# Shaping a minibinder against a bleomycin resistance protein

The target is a bleomycin resistance protein from Pseudomonadota. Its binding site consists mostly of loops, which carry both charged and nonpolar side chains.

Target sequence: MSTTEQATATVESASFDSAIPILRMFDERKAREFYLDFLGFSVEFEHRFEADLPLYLGISRNGLHLHLSEHHGDACPGAAVFIPTRNIEQLRDELIGKQYGYARPDIVQQGWGKVLEVCDPFGNRIRFCES

Starting binder, 73 residues: GEEEEEDFEEYEEELMQRYFSEYMYYFYYIMELINYLLYKLGGRSKKSYRLYKKIYDILYYIAKYIIKKKIKQ

Predicted starting complex, target first:
């Protein structure tokens, strides 16, 4: 009796897209200066229930997405984010040309790759790495 | 080699002192506590947010002064 074979539906487990880190910010102007003007992100969305309430920003650059929150409890100060990167020398040259504050972006050779780490105004460490 | 190991230690120490200076690190943890306390007292209100921002501006100025003084030492 070979006439009743049906394609069995595959039970799909949950699937996920890339994680989006949520980073704590304490001042909108300083955050925009660092993430938009210095790191070259664009704003995807911003949300504030009303004027004079905490801001929540969604930002992105070339496939990298981050959220920045003024809401207490959304994240702790001093988080670190590891970001696999291509063309890290071009990123270094871009950032040096912008001369943001004290920033002296430099590539450091590590065992796992070339690392370029910058620190935002709130102590978050953004660690770009190209293997 | 020895040069690579020394460069790594210098890089790590420089980043630790530059981005996580003792005063700015504690400054942001203090601000987080203040934000929580204002939220507990006044909820998610405009008055609480405006007071938080005023406190932030004052304490940030003080923190920059302390950091500037330490750098000149």
């Amino acid at each position: 009796m070979s006439t009743t074979e049906q394609a069995t539906a595959t039970v799909e487990s949950a699937s996920f897209d890339s994680a989006i880190p949520i980073l704590r910010m304490f001042d909108e102007r300083k955050a925009r200066e660092f993430y938009l003007d210095f790191l070259g992100f664009s704003v995807e969305f911003e949300h504030r229930f009303e004027a004079d309430l905490p801001l929540y920003l969604g930002i992105s650059r070339n496939g990298l997405h981050l959220h920045l929150s003024e809401h207490h409890g959304d994240a702790c100060p001093g988080a670190a984010v590891f970001i696999p990167t291509r063309n890290i020398e071009q990123l270094r040259d871009e950032l040096i040309g912008k001369q943001y504050g004290y920033a002296r972006p430099d590539i450091v050779q590590q065992g796992w790759g070339k690392v370029l780490e910058v620190c935002d105004p709130f102590g978050n460490r953004i660690r770009f790495c190209e293997s | 080699g020895e040069e690579e190991e020394e460069d790594f230690e210098e890089y790590e120490e420089e980043l630790m002192q530059r981005y996580f200076s003792e005063y700015m690190y504690y400054f942001y943890y203090i601000m987080e506590l203040i934000n929580y306390l204002l939220y507990k007292l006044g909820g998610r209100s405009k008055k609480s947010y405006r007071l938080y921002k005023k406190i932030y501006d004052i304490l940030y100025y003080i923190a920059k002064y302390i950091i500037k003084k330490k750098i000149k030492q």

Every structure here, and every gain, loss or tie, is calculated rather than measured. The binder meets the target with two helices and their connecting loop. All replacements are in the binder, and each trial builds on, and is compared with, the best design so far.

## Trial 1

Q: What do Y11E and Y49L do together?

A: The variant is predicted to bind far worse, and its placement on the target is uncertain. Y11 has no steady contact to lose, whereas Y49, in the second helix, lies against target D52, L53 and P54 and hydrogen-bonds to target E70. Losing that broad ring is the likelier cause, though it is not tested alone.

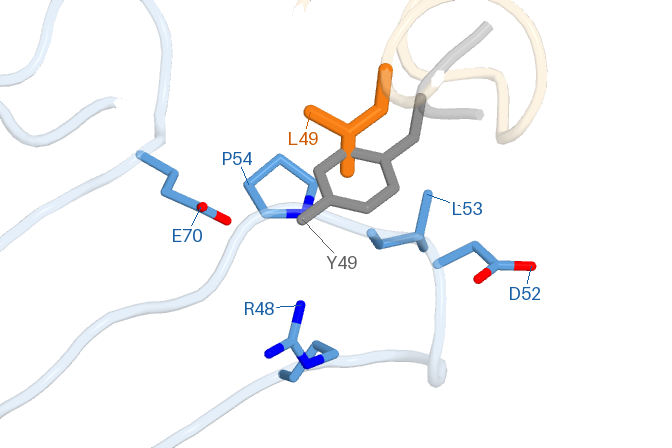
Y49L near target D52, L53, P54 and E70, with the old side chain gray, the new one orange and target residues blue. These views use one predicted model apiece and draw its polar contacts as dashes; a bond that most other predictions lack is treated as absent in the text.

## Trial 2

Q: What comes of E14D, in the first helix?

A: Predicted binding is about the same, so the starting design stays. Glutamate makes no steady contact, and the shorter aspartate only grazes target Y102. New contacts from binder M24 to target F122 and G123 bring no evident benefit.

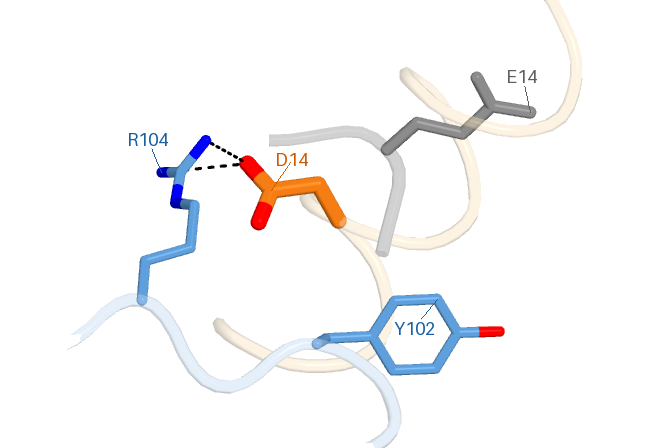
E14D near target Y102 and R104, with the old binder laid onto the new pose.

## Trial 3

Q: How does the binder fare with K46V and R50E?

A: It is predicted to bind far worse, with no reliable docked position. Binder K46 and R50, in the second helix, normally form salt bridges with target E50 and D52, respectively. Removing both positive charges and adding a negative one probably suits this acidic loop poorly.

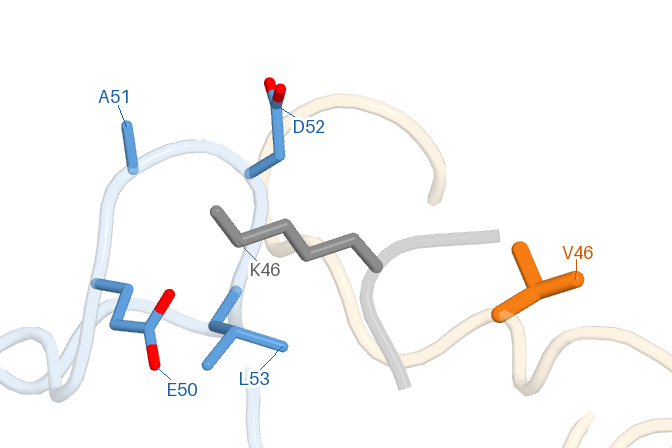
K46V near target E50, D52 and L53, with the variant laid onto the earlier design's pose.

## Trial 4

Q: What happens with E32D, in the first helix?

A: This design is predicted to bind better and becomes the best so far. Aspartate keeps the salt bridge to target R24 and the packing against target F26 and P77, while giving up target H72 and G73. Binder R44 now hydrogen-bonds to the backbone of target H72. The shorter acid may let the helix settle more comfortably, although contacts elsewhere are both gained and lost.

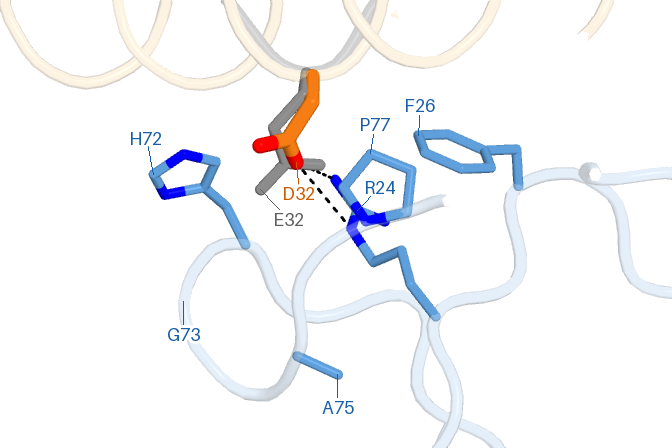
E32D among target R24, F26, H72 and P77.

## Trial 5

Q: What about Y36Q with K46E?

A: The pair is predicted to bind worse. Glutamine still touches target H72, as tyrosine does. At binder position 46, however, the salt bridge gives way to a negative charge close to target E50 and D52, making repulsion the more plausible explanation.

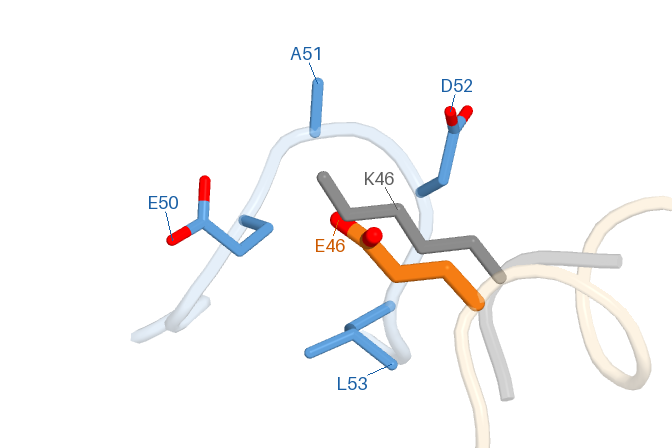
K46E beside target E50, D52 and L53.

## Trial 6

Q: Where do Q17M and D32S leave the design?

A: They leave it predicted to bind worse. Methionine loses the contact that binder Q17 makes with target Y102. Serine still rests against target F26 and P77 but, being neutral, cannot form the salt bridge to target R24. Either loss could matter.

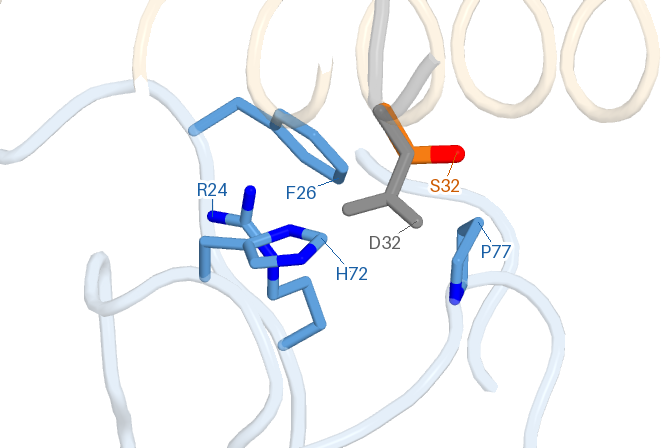
D32S near target R24, F26 and P77.

## Trial 7

Q: What is the effect of E13D and Y49N?

A: Together they are predicted to bind worse. Neither acid at position 13 holds a steady contact. Asparagine stays against target D52, L53 and P54 and adds a hydrogen bond to the D52 backbone, but no longer reaches target E70. A small side chain seems a poor substitute for the ring.

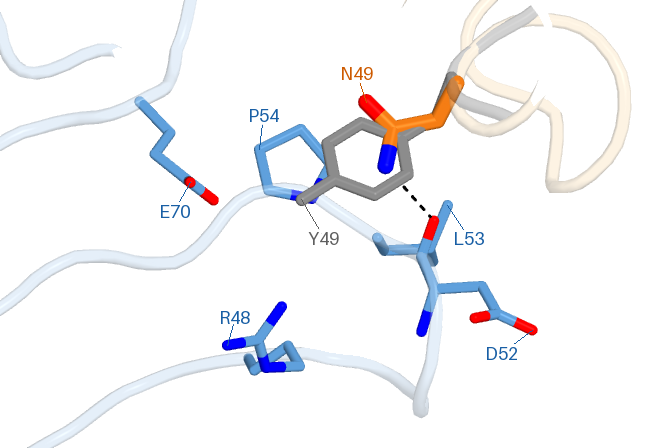
Y49N beside target D52, L53, P54 and E70.

## Trial 8

Q: How do N35H and Y39R, both in the first helix, compare?

A: Predicted binding is essentially unchanged, and neither is kept. Histidine preserves asparagine's hydrogen bond to target R24 and its packing against target H72. Arginine only brushes H72, where tyrosine rests against it, suggesting some tolerance at position 39.

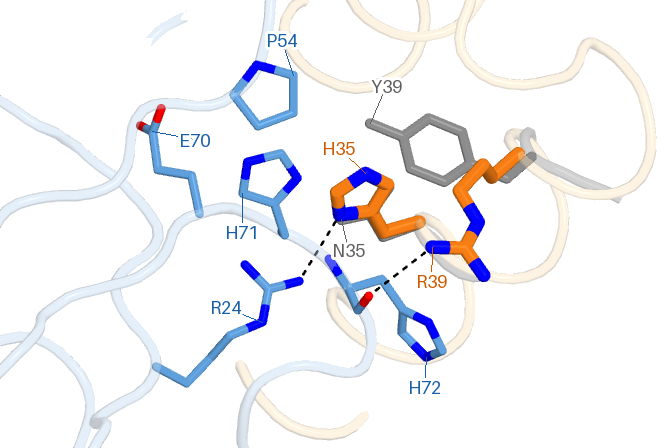
N35H and Y39R near target R24, E70 and H72.

## Trial 9

Q: What follows from D32W and K53H?

A: The result is predicted to bind worse. Tryptophan spreads over target F26, H72, C76 and P77 but forfeits the salt bridge to target R24. In the second helix, histidine loses binder K53's salt bridge to target E70 and its hydrogen bond to the target F26 backbone. Extra packing apparently cannot make up for these polar links.

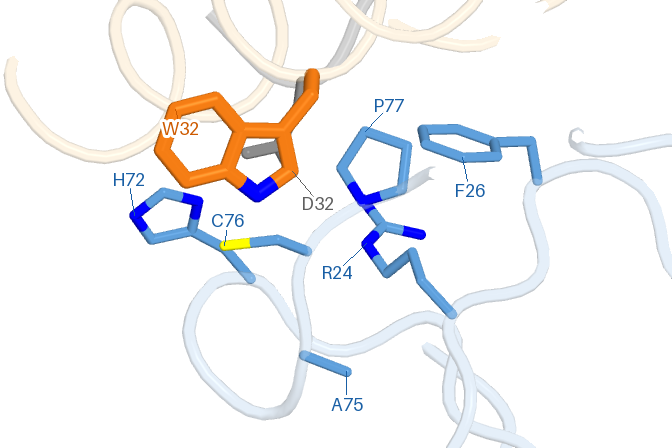
D32W among target R24, F26, H72, C76 and P77.

## Trial 10

Q: What do Y29L and Y56F bring?

A: This variant is predicted to bind worse. Leucine keeps the contact with target P77, though with a smaller surface. Phenylalanine, in the second helix, lies against target F26 and D27 but lacks the hydroxyl with which binder Y56 hydrogen-bonds to D27. Either change may be responsible.

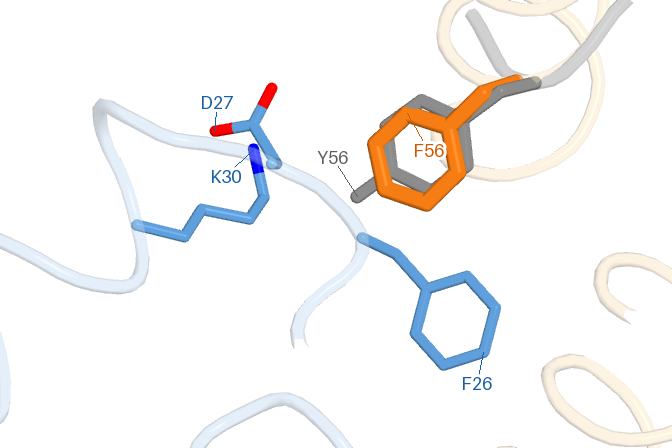
Y56F near target F26, D27 and K30.

## Trial 11

Q: What does Y49W do on its own?

A: It is predicted to bind about as well, and tyrosine stays. Tryptophan covers the same target residues, D52, L53, P54 and E70, without the hydrogen bond to E70. Set beside the leucine and asparagine variants, this suggests that a large aromatic surface matters more than that bond.

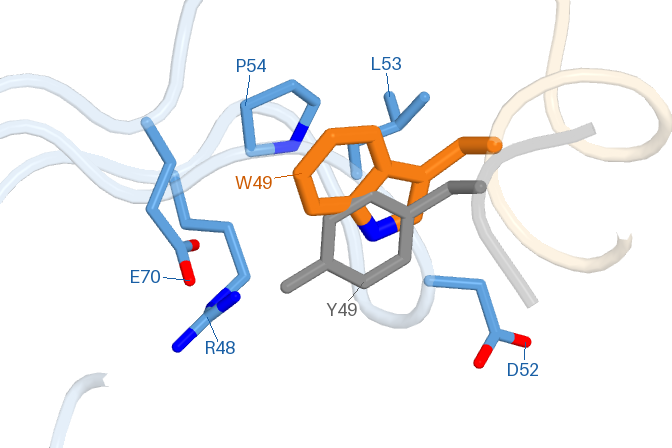
Y49W against target D52, L53, P54 and E70.

## Trial 12

Q: How do Y28M and S45I turn out?

A: They are predicted to bind worse. Methionine, in the first helix, keeps tyrosine's contacts with target F26 and F122 and adds P77. Isoleucine, in the connecting loop, presses on target L53, which serine only grazes. Yet the binder shifts, and its N35 and R44 lose hold of target H72, which may outweigh the added packing.

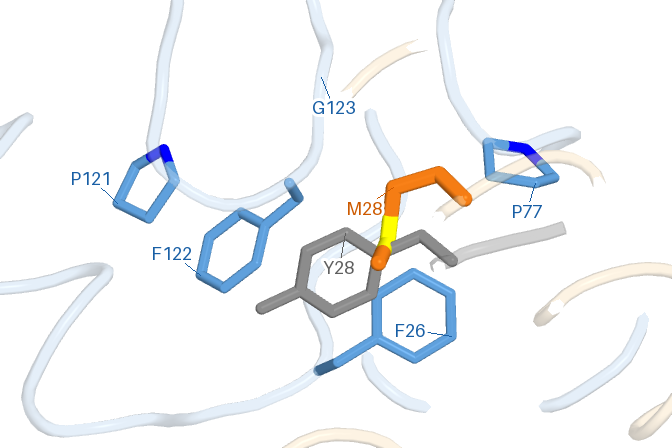
Y28M among target F26, P77 and F122.

## Trial 13

Q: What happens with Y25T and S45N?

A: The design is predicted to bind better, and both replacements carry forward. Position 25, in the first helix, trades contact with target G78 for G123, and binder Y28 gains contact with target P121. Asparagine, like serine, just skims target L53. The smaller threonine may allow a closer fit, but the credit cannot be divided.

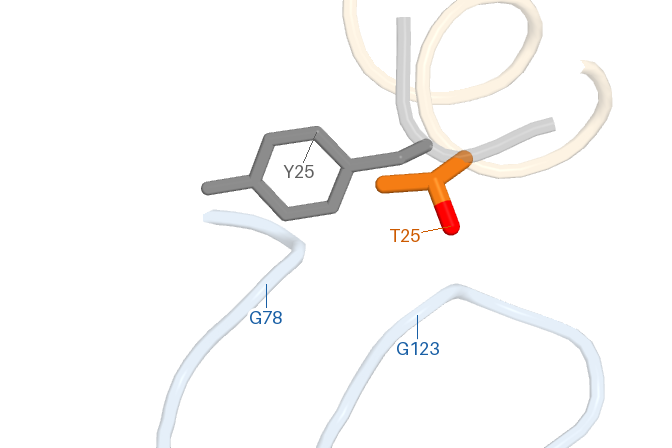
Y25T near target G78 and G123.

## Trial 14

Q: What is the outcome of K46E with R50Q?

A: This combination is predicted to bind far worse. Glutamate again puts negative charge beside target E50 and D52, while glutamine touches D52 without arginine's salt bridge. Binder Y56 also loses its hydrogen bond to target D27. Charge mismatch at the acidic loop is the likely cause.

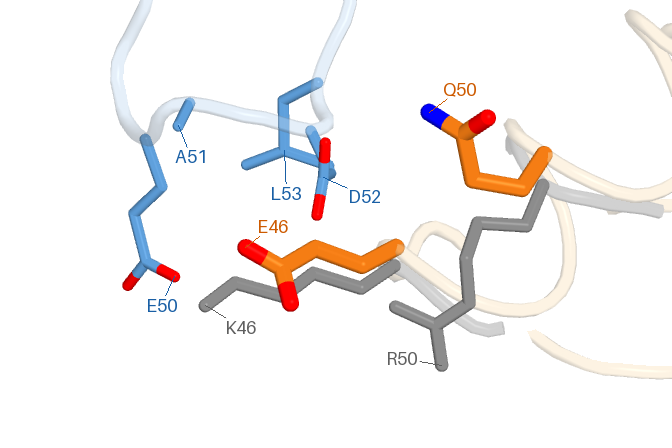
K46E, from the pair with R50Q, beside target E50, D52 and L53.

## Trial 15

Q: And R50W by itself?

A: Predicted binding hardly moves, and arginine stays. Tryptophan makes no steady contact, so the salt bridge to target D52 appears dispensable while binder K46 remains. That points to K46 as the more important charge, although it is never replaced alone.

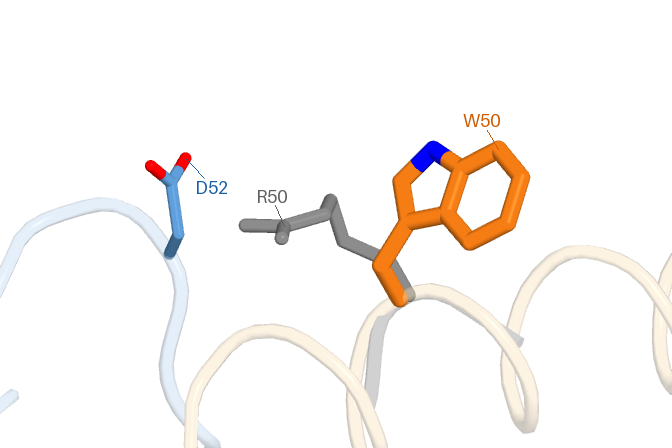
R50W near target D52.

## Trial 16

Q: What do E2I and E14D do together?

A: They are predicted to bind better, giving a new best design so far. Position 2 has no steady target contact before or after. Aspartate lightly touches target A103 and R104, and binder Q17 gains contact with A103. E14D alone was neutral on the starting design, so E2I or the changed background may matter; the contacts explain little.

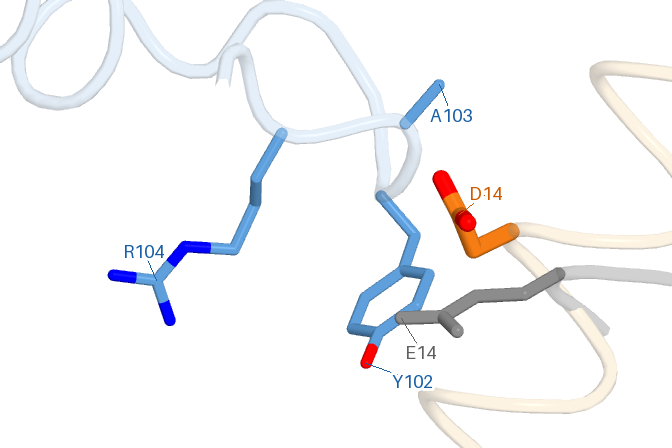
E14D near target Y102, A103 and R104.

## Trial 17

Q: How does Y28F combine with Y49W?

A: The variant is predicted to bind worse. Phenylalanine keeps tyrosine's packing against target F26, P121 and F122, and tryptophan again keeps its neighbors but loses the hydrogen bond to target E70. Binder Q17 and T25 slip away from target A103 and G123. Since Y49W was neutral in an earlier design, suspicion falls on Y28F.

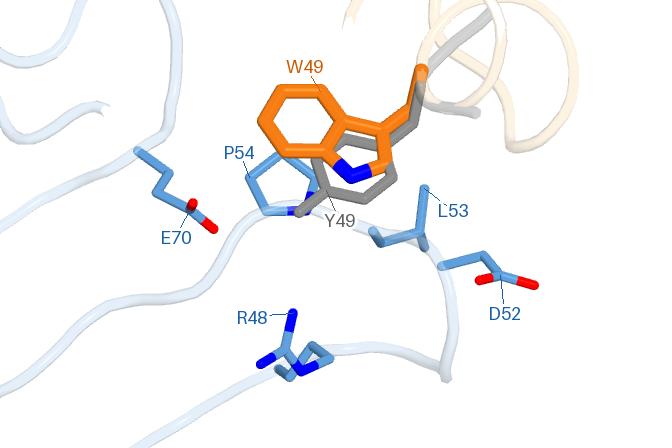
Y49W, from the pair with Y28F, against target D52, L53, P54 and E70.

## Trial 18

Q: What about Y28F with N35Q?

A: This pair is predicted to bind worse. Glutamine retains asparagine's contacts with target R24 and H72 and adds a hydrogen bond to the target E70 backbone. Phenylalanine packs as tyrosine does, yet binder Q17 and T25 again lose their contacts. The repetition suggests that Y28's hydroxyl helps position the helix, though no direct bond accounts for it.

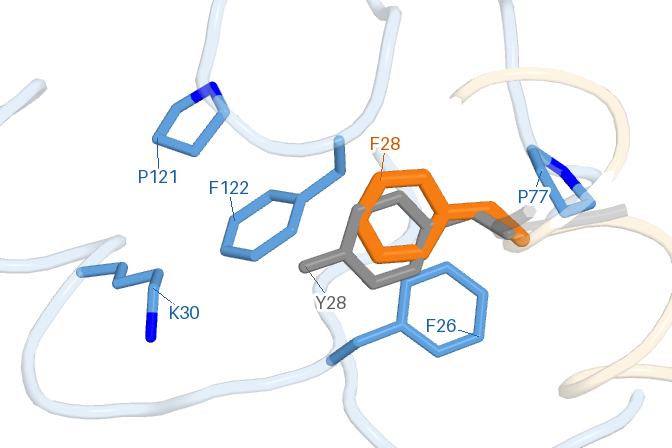
Y28F among target F26, P121 and F122.

## What this target wants

The best design overall comes from trial 16 and carries E2I, E14D, Y25T, E32D and S45N. It is predicted to bind far better than the start, with a confidently modelled interface.

Final sequence: GIEEEEDFEEYEEDLMQRYFSEYMTYFYYIMDLINYLLYKLGGRNKKSYRLYKKIYDILYYIAKYIIKKKIKQ

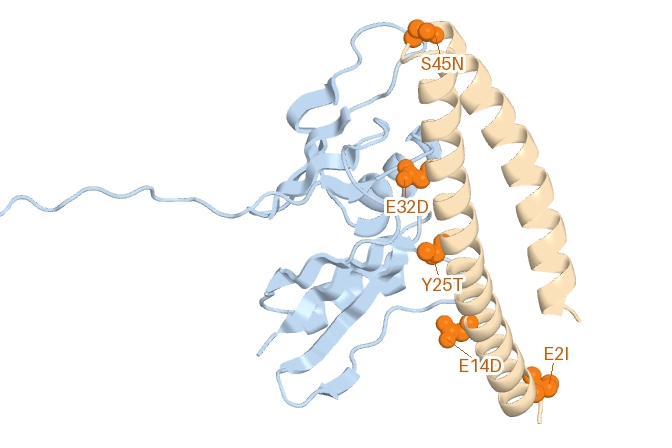
The whole final complex, with the target pale blue, the binder pale orange and side chains that differ from the start as orange spheres.

On the binder's first helix, the predictions favor a short acid at 32 facing target R24, tyrosine at 28 against target F26, P121 and F122, and a hydrogen-bonding side chain at 35 between target R24 and H72. Threonine at 25 belongs to a favored pair.

On the second helix, they favor a positive charge at 46 beside target E50, a large aromatic at 49 over target D52 to P54, lysine at 53 toward target E70, and tyrosine at 56 toward target D27. Binder positions 39 and 50 appear more forgiving.

Much of this rests on paired replacements, but the predictions argue against placing acids beside target E50 and D52, shrinking the binder's ring at 49, or trading its charges at 32 and 53 for bulk.